Substitutions in a minibinder against an Aha1-like domain protein

The target was the Activator of Hsp90 ATPase homologue 1/2-like C-terminal domain-containing protein from Micrococcales.

Target sequence: MDEHMDVVHETLRFTREVDQPVDAVWAAYADVDHRTQWSVPSGEQIIYDSADFTVNGQDRYRCGPPGDLSNFGTHCYYFIDSPQRLVYSDTIRREGQLMAVAILTWDFEASDQGTRITVVDQVTSLVGQGMIDGHRNGHDKTLDRLRGWFGR

Starting binder: MRFTPEELEELRRLDREAKEEARKEGVKVSDDELDISPFYLTGPEAREAGYKVLDFVLRVRRRQ

Computed backbone of the complex, before any changes:
């Protein structure tokens, strides 16, 4: 059996229909105060120490269980074509050590009943397959939270 | 990244513990080693066990 842990790469793809107009769904990401309400799974918290949703802007955030926000992340925004597409990188560190790097693309497209969101996450894990599975689960849960967020 | 035999034994123990906690939440997990992540667990005990696996991996990497 394998006695070492290799770097793991995967491309993850998600599609959701949201019964809201494109501008409203876009704003749910673009406004950091909205984003903090849906963008982590239930039972977790995210705090943005800084946020700058502009091309070449950066977010710096902390996340994890309440009272223990020990995962530190950075977004760098490369492409923002409001309200249709954004492309950014994500890095996440714990105890100063890089765990994963990703490039994400979000597309927001008008559909018959609202907006179709497509998310592509090209992730590299430096800590094994479990981080890839964590990204998959995280996107599934948070996209479902986003869908339900608008009935607030 | 490489593990000594002693480190590999400890990693297997931590992974087994995390899978046992995940199964208590009804999460279907493989018996294969090294596939647990705290980021897909929901209960505090299961998540804590998953973090022990992750933190052990990070500790071994720091040694190298």
């Amino acid at each position: 059996m394998d006695e070492h842990m290799d770097v793991v790469h995967e491309t993850l793809r998600f599609t959701r229909e949201v019964d809201q107009p494109v501008d409203a769904v876009w704003a749910a990401y673009a406004d950091v105060d909205h984003r903090t309400q849906w963008s982590v799974p239930s039972g977790e918290q995210i705090i943005y120490d800084s946020a700058d949703f502009t091309v070449n802007g950066q977010d710096r955030y902390r996340c994890g269980p309440p009272g223990d926000l020990s995962n530190f992340g950075t977004h760098c925004y490369y492409f923002i074509d409001s309200p249709q597409r954004l492309v950014y990188s994500d890095t996440i560190r714990r105890e100063g050590q890089l765990m994963a790097v990703a490039i994400l693309t979000w597309d927001f497209e008008a559909s018959d009943q609202g907006t179709r969101i497509t998310v592509v996450d090209q992730v590299t894990s430096l800590v094994g397959q479990g981080m890839i599975d964590g990204h998959r689960n995280g996107h599934d849960k948070t996209l479902d939270r986003l869908r339900g967020w608008f009935g607030r | 990244m490489r593990f000594t035999p002693e480190e590999l034994e400890e990693l297997r123990r931590l992974d087994r513990e995390a899978k046992e906690e995940a199964r208590k939440e009804g999460v279907k997990v493989s018996d294969d080693e090294l596939d647990i992540s705290p980021f897909y667990l929901t209960g505090p005990e299961a998540r804590e066990a998953g973090y022990k696996v992750l933190d052990f991996v990070l500790r071994v990497r720091r040694r190298q």

All structures and binding effects here were computed, not measured.

The first step was p.Ser37Thr/p.Tyr40Ala, in a binder loop where Ser37 lay against target Gly130 and Tyr40 against target Asp133 and Asn137. Predicted binding deteriorated sharply, and the starting design remained the current lead. The variant could not be placed reliably, perhaps because alanine left the helix surface under the tyrosine ring uncovered.

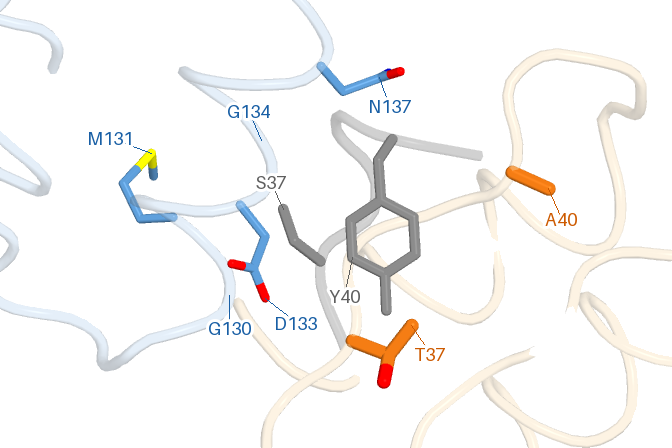
p.Ser37Thr/p.Tyr40Ala overlaid on the lead's pose near target Gly130, Asp133 and Asn137, with old side chains gray, new ones orange and target residues blue. Each close-up shows one of several predicted models, with close polar atoms joined by dashes; a bond that most other predictions lack is treated as absent in the text.

Next came p.Phe39Tyr/p.Asp55Glu/p.Arg59Gln. Phe39 contacted target Asn71, Met99 and Met131, Asp55 formed a salt bridge with target Arg94, and Arg59 grazed target Gln97. The modelled interface became much weaker, and the lead stayed. No dependable pose emerged; a hydroxyl among methionines or a lengthened acid may have fitted poorly.

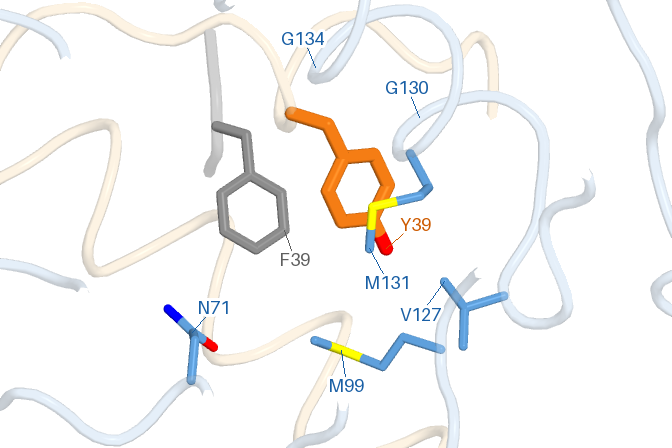
p.Phe39Tyr overlaid near target Asn71, Met99 and Met131.

In p.Leu8Met/p.Phe39Ala/p.Arg61Lys, Leu8 had brushed target Glu3, Phe39 had covered the target methionines, and Arg61 had hydrogen-bonded to target Gln97 and the Leu98 and Leu126 backbones. Relative to the lead, the variant was predicted to bind far worse and was dropped. Its placement was uncertain. Alanine probably left a cavity, and lysine cannot match arginine's spread of hydrogen-bond donors.

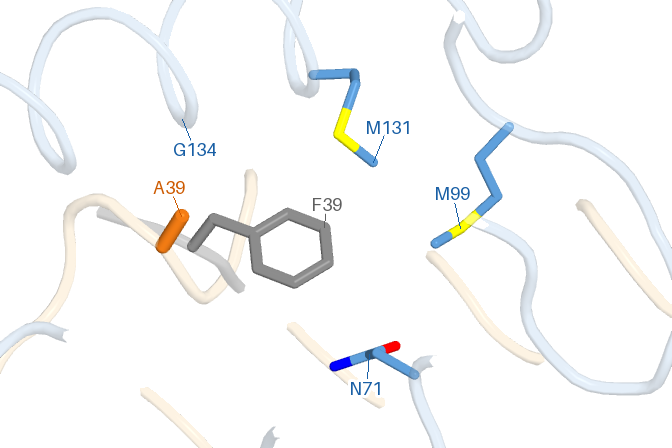
p.Phe39Ala beside target Asn71, Met99 and Met131.

p.Ser37Leu/p.Tyr51Glu replaced the serine next to target Gly130 and a helix 2 tyrosine that hydrogen-bonded to target Asn71 and leaned on target Arg94. In silico, affinity fell steeply, and the lead was kept. No trustworthy complex formed. Leucine may have crowded the target helix, and glutamate offered the arginine a charge but no flat ring.

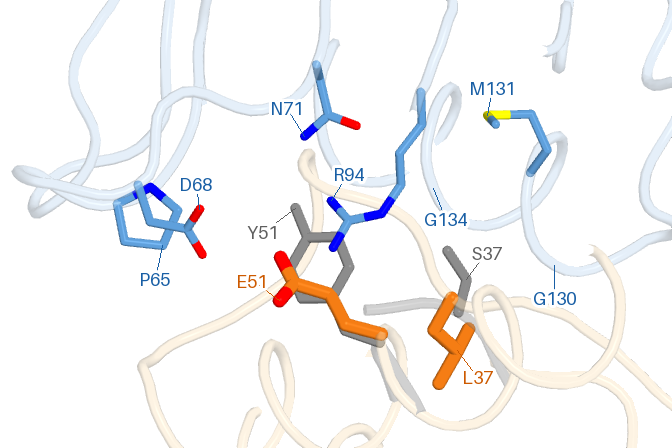
p.Ser37Leu/p.Tyr51Glu with target Asn71, Arg94 and Gly130.

p.Met1Tyr/p.Leu58Arg altered the binder's first residue, paired by its backbone with target Met5, and a helix 2 leucine seated against target Arg94, Gln97 and Met99. Computed binding dropped far below that of the lead, which stood. The pose was unresolved, plausibly because a positive charge had landed beside target Arg94.

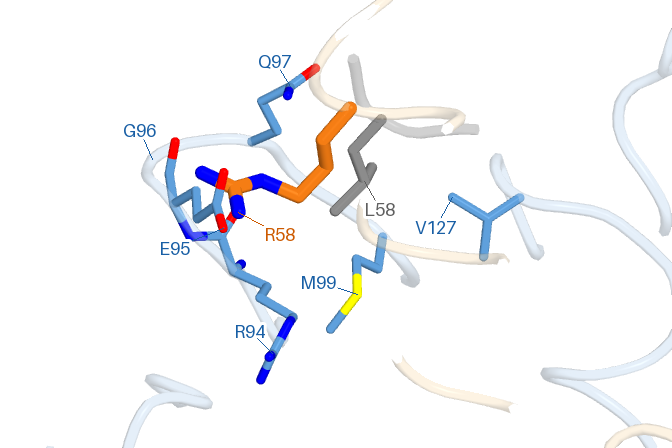
p.Leu58Arg overlaid near target Arg94, Gln97 and Met99.

The following step was p.Phe3Tyr/p.Asp55Lys/p.Leu58Ile. Phe3 rested on target His4 and Met5, while Asp55 and Leu58 both met target Arg94. The interface was expected to become much weaker, so the lead was retained. No firm pose was found; lysine presumably turned a salt bridge into repulsion, though the other substitutions may have contributed.

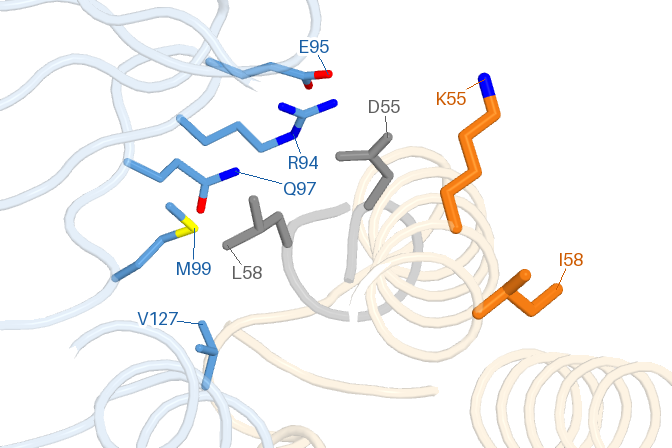
p.Asp55Lys/p.Leu58Ile overlaid near target Arg94, Glu95 and Met99.

Before p.Arg2Glu/p.Phe3Met/p.Tyr51Met, Arg2 and Phe3 touched target His4, and Tyr51 spanned target Asn71 and Arg94. Against the lead, predicted binding was far poorer, and the variant was set aside. Its contacts could not be established, but methionine could not have replaced the tyrosine hydroxyl as a partner for target Asn71.

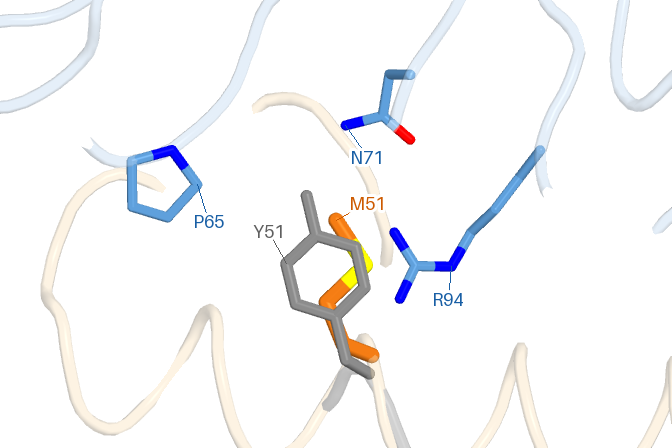
p.Tyr51Met near target Pro65, Asn71 and Arg94.

p.Leu8Met/p.Tyr51Ile/p.Leu58Phe changed the marginal contact with target Glu3 and the tyrosine and leucine flanking target Arg94. Calculated affinity was much lower, leaving the lead in place. There was no settled pose. All the replacements were hydrophobic, which suggested that shape and hydrogen bonding mattered as well as nonpolar surface.

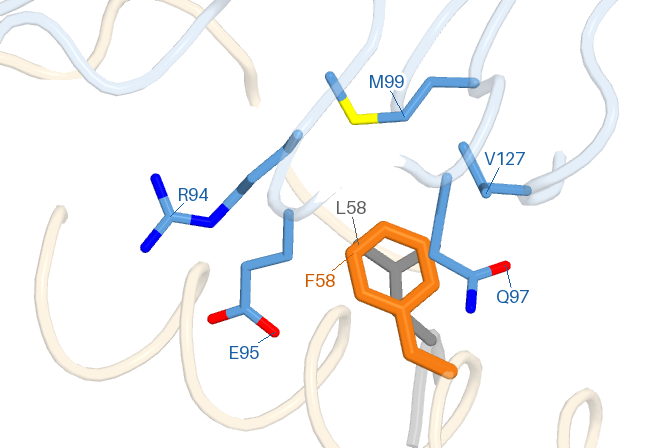
p.Leu58Phe beside target Arg94, Gln97 and Met99.

In p.Ser37Arg/p.Arg47His/p.Arg62Gly, Ser37 had adjoined target Gly130, Arg47 had formed a salt bridge with target Glu44 and touched Pro65, and Arg62 had engaged target Gln97 and the Glu95 backbone. Modelled binding deteriorated greatly, and the lead held. Placement was unreliable; arginine may have been too bulky at position 37, and glycine can loosen a helix end.

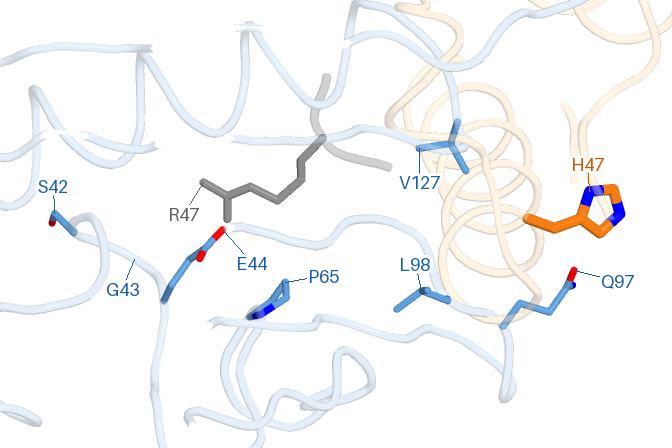
p.Arg47His overlaid near target Gly43, Glu44 and Pro65.

p.Ile36Ser/p.Leu58His/p.Arg62Thr replaced an isoleucine skimming target Gly130 and the leucine and arginine that both lay on target Gln97. The predicted interface was far weaker, and the substitutions were discarded. No clear pose resulted. Histidine may have been too polar beside target Met99, and threonine too short to reach the target backbone.

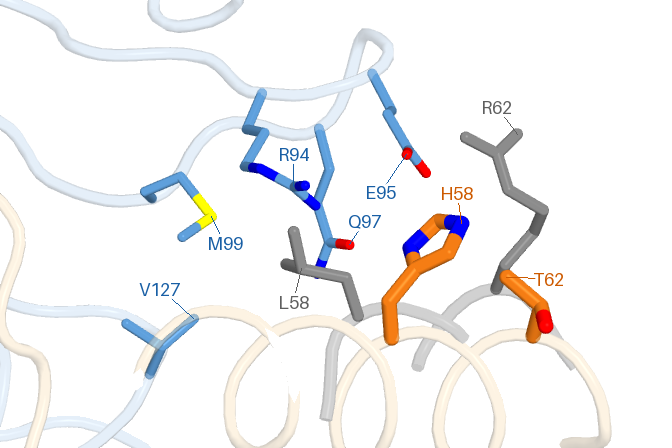
p.Leu58His/p.Arg62Thr near target Glu95, Gln97 and Met99.

With p.Arg2His/p.Leu8Val, the step involved Arg2, against target His4, and Leu8, only just reaching target Glu3. The variant was computed to bind much worse than the lead, which remained. It had no reliable pose, and such modest original contacts did not explain so large a loss.

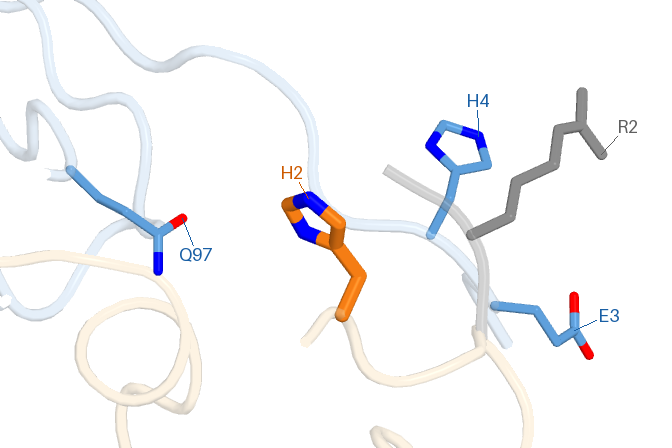
p.Arg2His overlaid near target Glu3 and His4.

p.Met1His/p.Leu58Lys returned to the methionine on target Met5 and the leucine on target Arg94, Gln97 and Met99. In silico, affinity declined heavily, and the lead was unchanged. The complex was ill defined; like arginine, lysine probably brought unwelcome charge close to target Arg94.

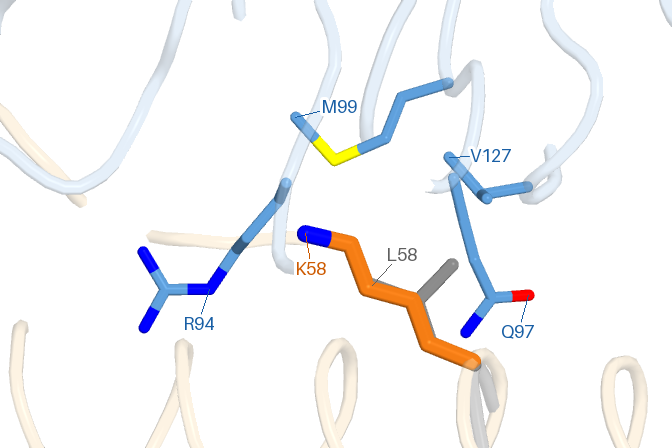
p.Leu58Lys overlaid near target Arg94, Gln97 and Met99.

p.Phe3Leu/p.Phe39Ser removed the rings lying on target His4 and Met5 and on target Asn71, Met99 and Met131. Predicted binding fell far short of the lead, so neither substitution was kept. No convincing pose appeared, and small, polar serine seemed a poor cover for the methionines.

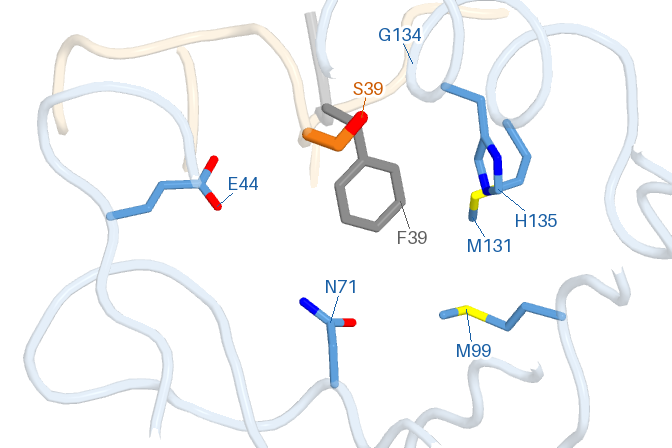
p.Phe39Ser with target Asn71, Met99 and Met131.

In p.Met1Pro/p.Ile36Leu/p.Tyr51Arg, Met1 had paired with the target Met5 backbone, Ile36 had grazed target Gly130, and Tyr51 had met target Asn71 and Arg94. The computed interface weakened severely, and the lead stayed. The pose was indeterminate. Proline may have disturbed the backbone pairing, and the new arginine may have repelled target Arg94.

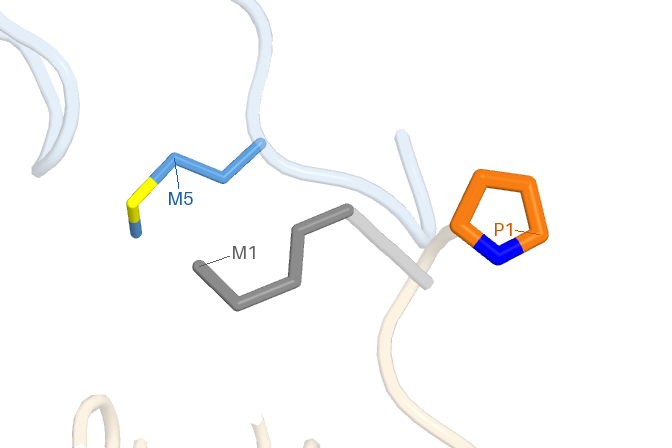
p.Met1Pro overlaid beside target Met5.

p.Ser30Asn/p.Val57Tyr changed a loop serine with no steady target contact and a helix 2 valine touching target Met5 and Val127. The variant was predicted to bind better and became the current lead. Tyr57 lay against target Asp6, while Asn30 made no steady contact. Binder Met1 and Phe3 lost their backbone hydrogen bonds, and binder Phe39 left target Asn71. The larger ring may have reached the target's N-terminal segment better, but the contacts did not clearly explain the gain.

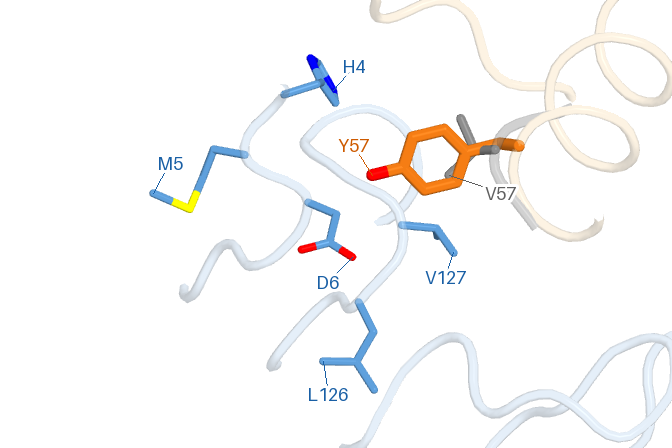
p.Val57Tyr with target Met5, Asp6 and Val127.

On this lead, p.Ile36Thr/p.Leu58Thr replaced Ile36, now without steady contact, and Leu58, still against target Arg94 and Gln97. Modelled affinity was much reduced, and the lead was retained. No secure pose was obtained. Short, β-branched threonine may have underfilled the leucine's site and strained helix 2.

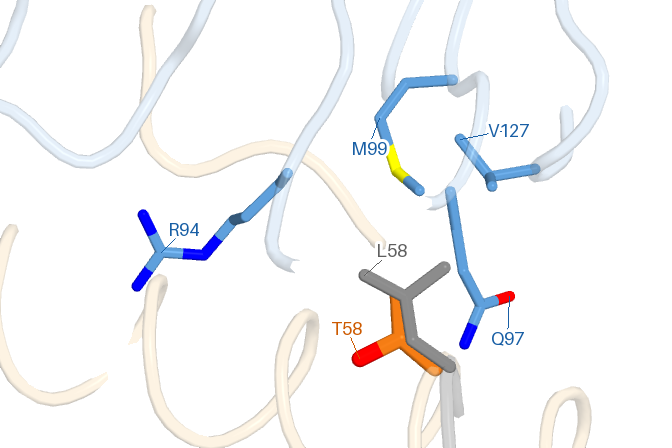
p.Leu58Thr near target Arg94, Gln97 and Met99.

p.Arg12His/p.Leu58Val combined a helix 1 position lacking steady target contact with the same leucine on target Arg94 and Gln97. Expected binding deteriorated markedly, and the lead stood. The pose was again doubtful. Valine was nonpolar but perhaps too short, although an effect of His12 on the binder's fold could not be excluded.

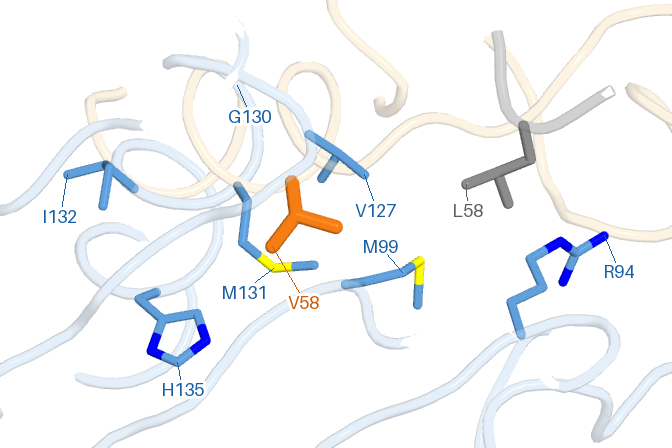
p.Leu58Val overlaid near target Arg94, Met99 and Val127.

Then came p.Asp35Met/p.Ile36Thr/p.Arg47Gln. Asp35 and Ile36 had no steady target contacts, and Arg47 by now only brushed target Glu44. The predicted interface became stronger, and this variant took the lead. Thr36 hydrogen-bonded to the target Val127 and Met131 backbones and rested on Val127. Gln47 hydrogen-bonded to the target Gly43 backbone and touched Pro65, while Met35 made no steady contact.

Elsewhere, binder Asn30 gained a hydrogen bond to target Asp133, binder Glu33 met target Gln129, and binder Met1 met target Asp6. Binder Tyr57 left target Asp6, and binder Leu54 left target Val127. Neutral polar groups probably suited the exposed target backbone, though no substitution was isolated. Thr36 had also been in the p.Ile36Thr/p.Leu58Thr variant, which pointed to Thr58 as the likelier liability there.

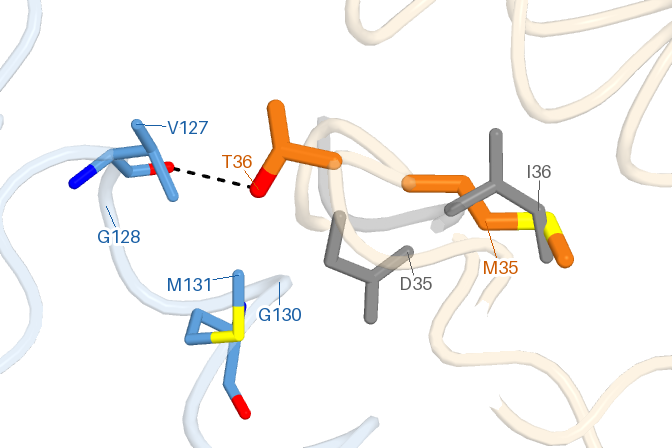
p.Asp35Met/p.Ile36Thr near target Val127, Gly130 and Met131, with the previous binder overlaid on the new pose.

The best design overall carried p.Ser30Asn/p.Asp35Met/p.Ile36Thr/p.Arg47Gln/p.Val57Tyr. It was predicted to bind far better than the start, with a confidently modelled interface.

Final binder: MRFTPEELEELRRLDREAKEEARKEGVKVNDDELMTSPFYLTGPEAQEAGYKVLDFYLRVRRRQ

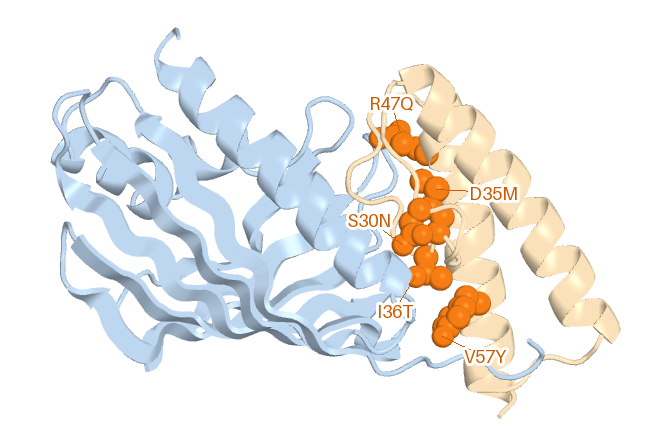
The whole final complex, with the target pale blue, the binder pale orange and the substituted side chains as orange spheres.

The predictions favored a binder that kept Phe39 against target Ile92, Met99 and Met131, with small Ser37 and aromatic Tyr40 along the neighboring target helix. On helix 2, they favored Tyr51 bonding to target Asn71, Leu54 and Leu58 covering target Arg94 and Met99, acidic Asp55 pairing with target Arg94, and the long Arg61 and Arg62 reaching target Gln97 and nearby backbone. They also favored neutral hydrogen-bonding side chains at binder positions 30, 36 and 47, and tyrosine at 57, which ended up against target His4 and Val127.

The predictions disfavored variants that put positive charge beside target Arg94, replaced binder Phe39, Tyr51 or Leu58, enlarged Ser37, or altered the binder's first three residues, which lay along the target's N-terminus. Because substitutions always came in groups, each of these preferences remained an inference.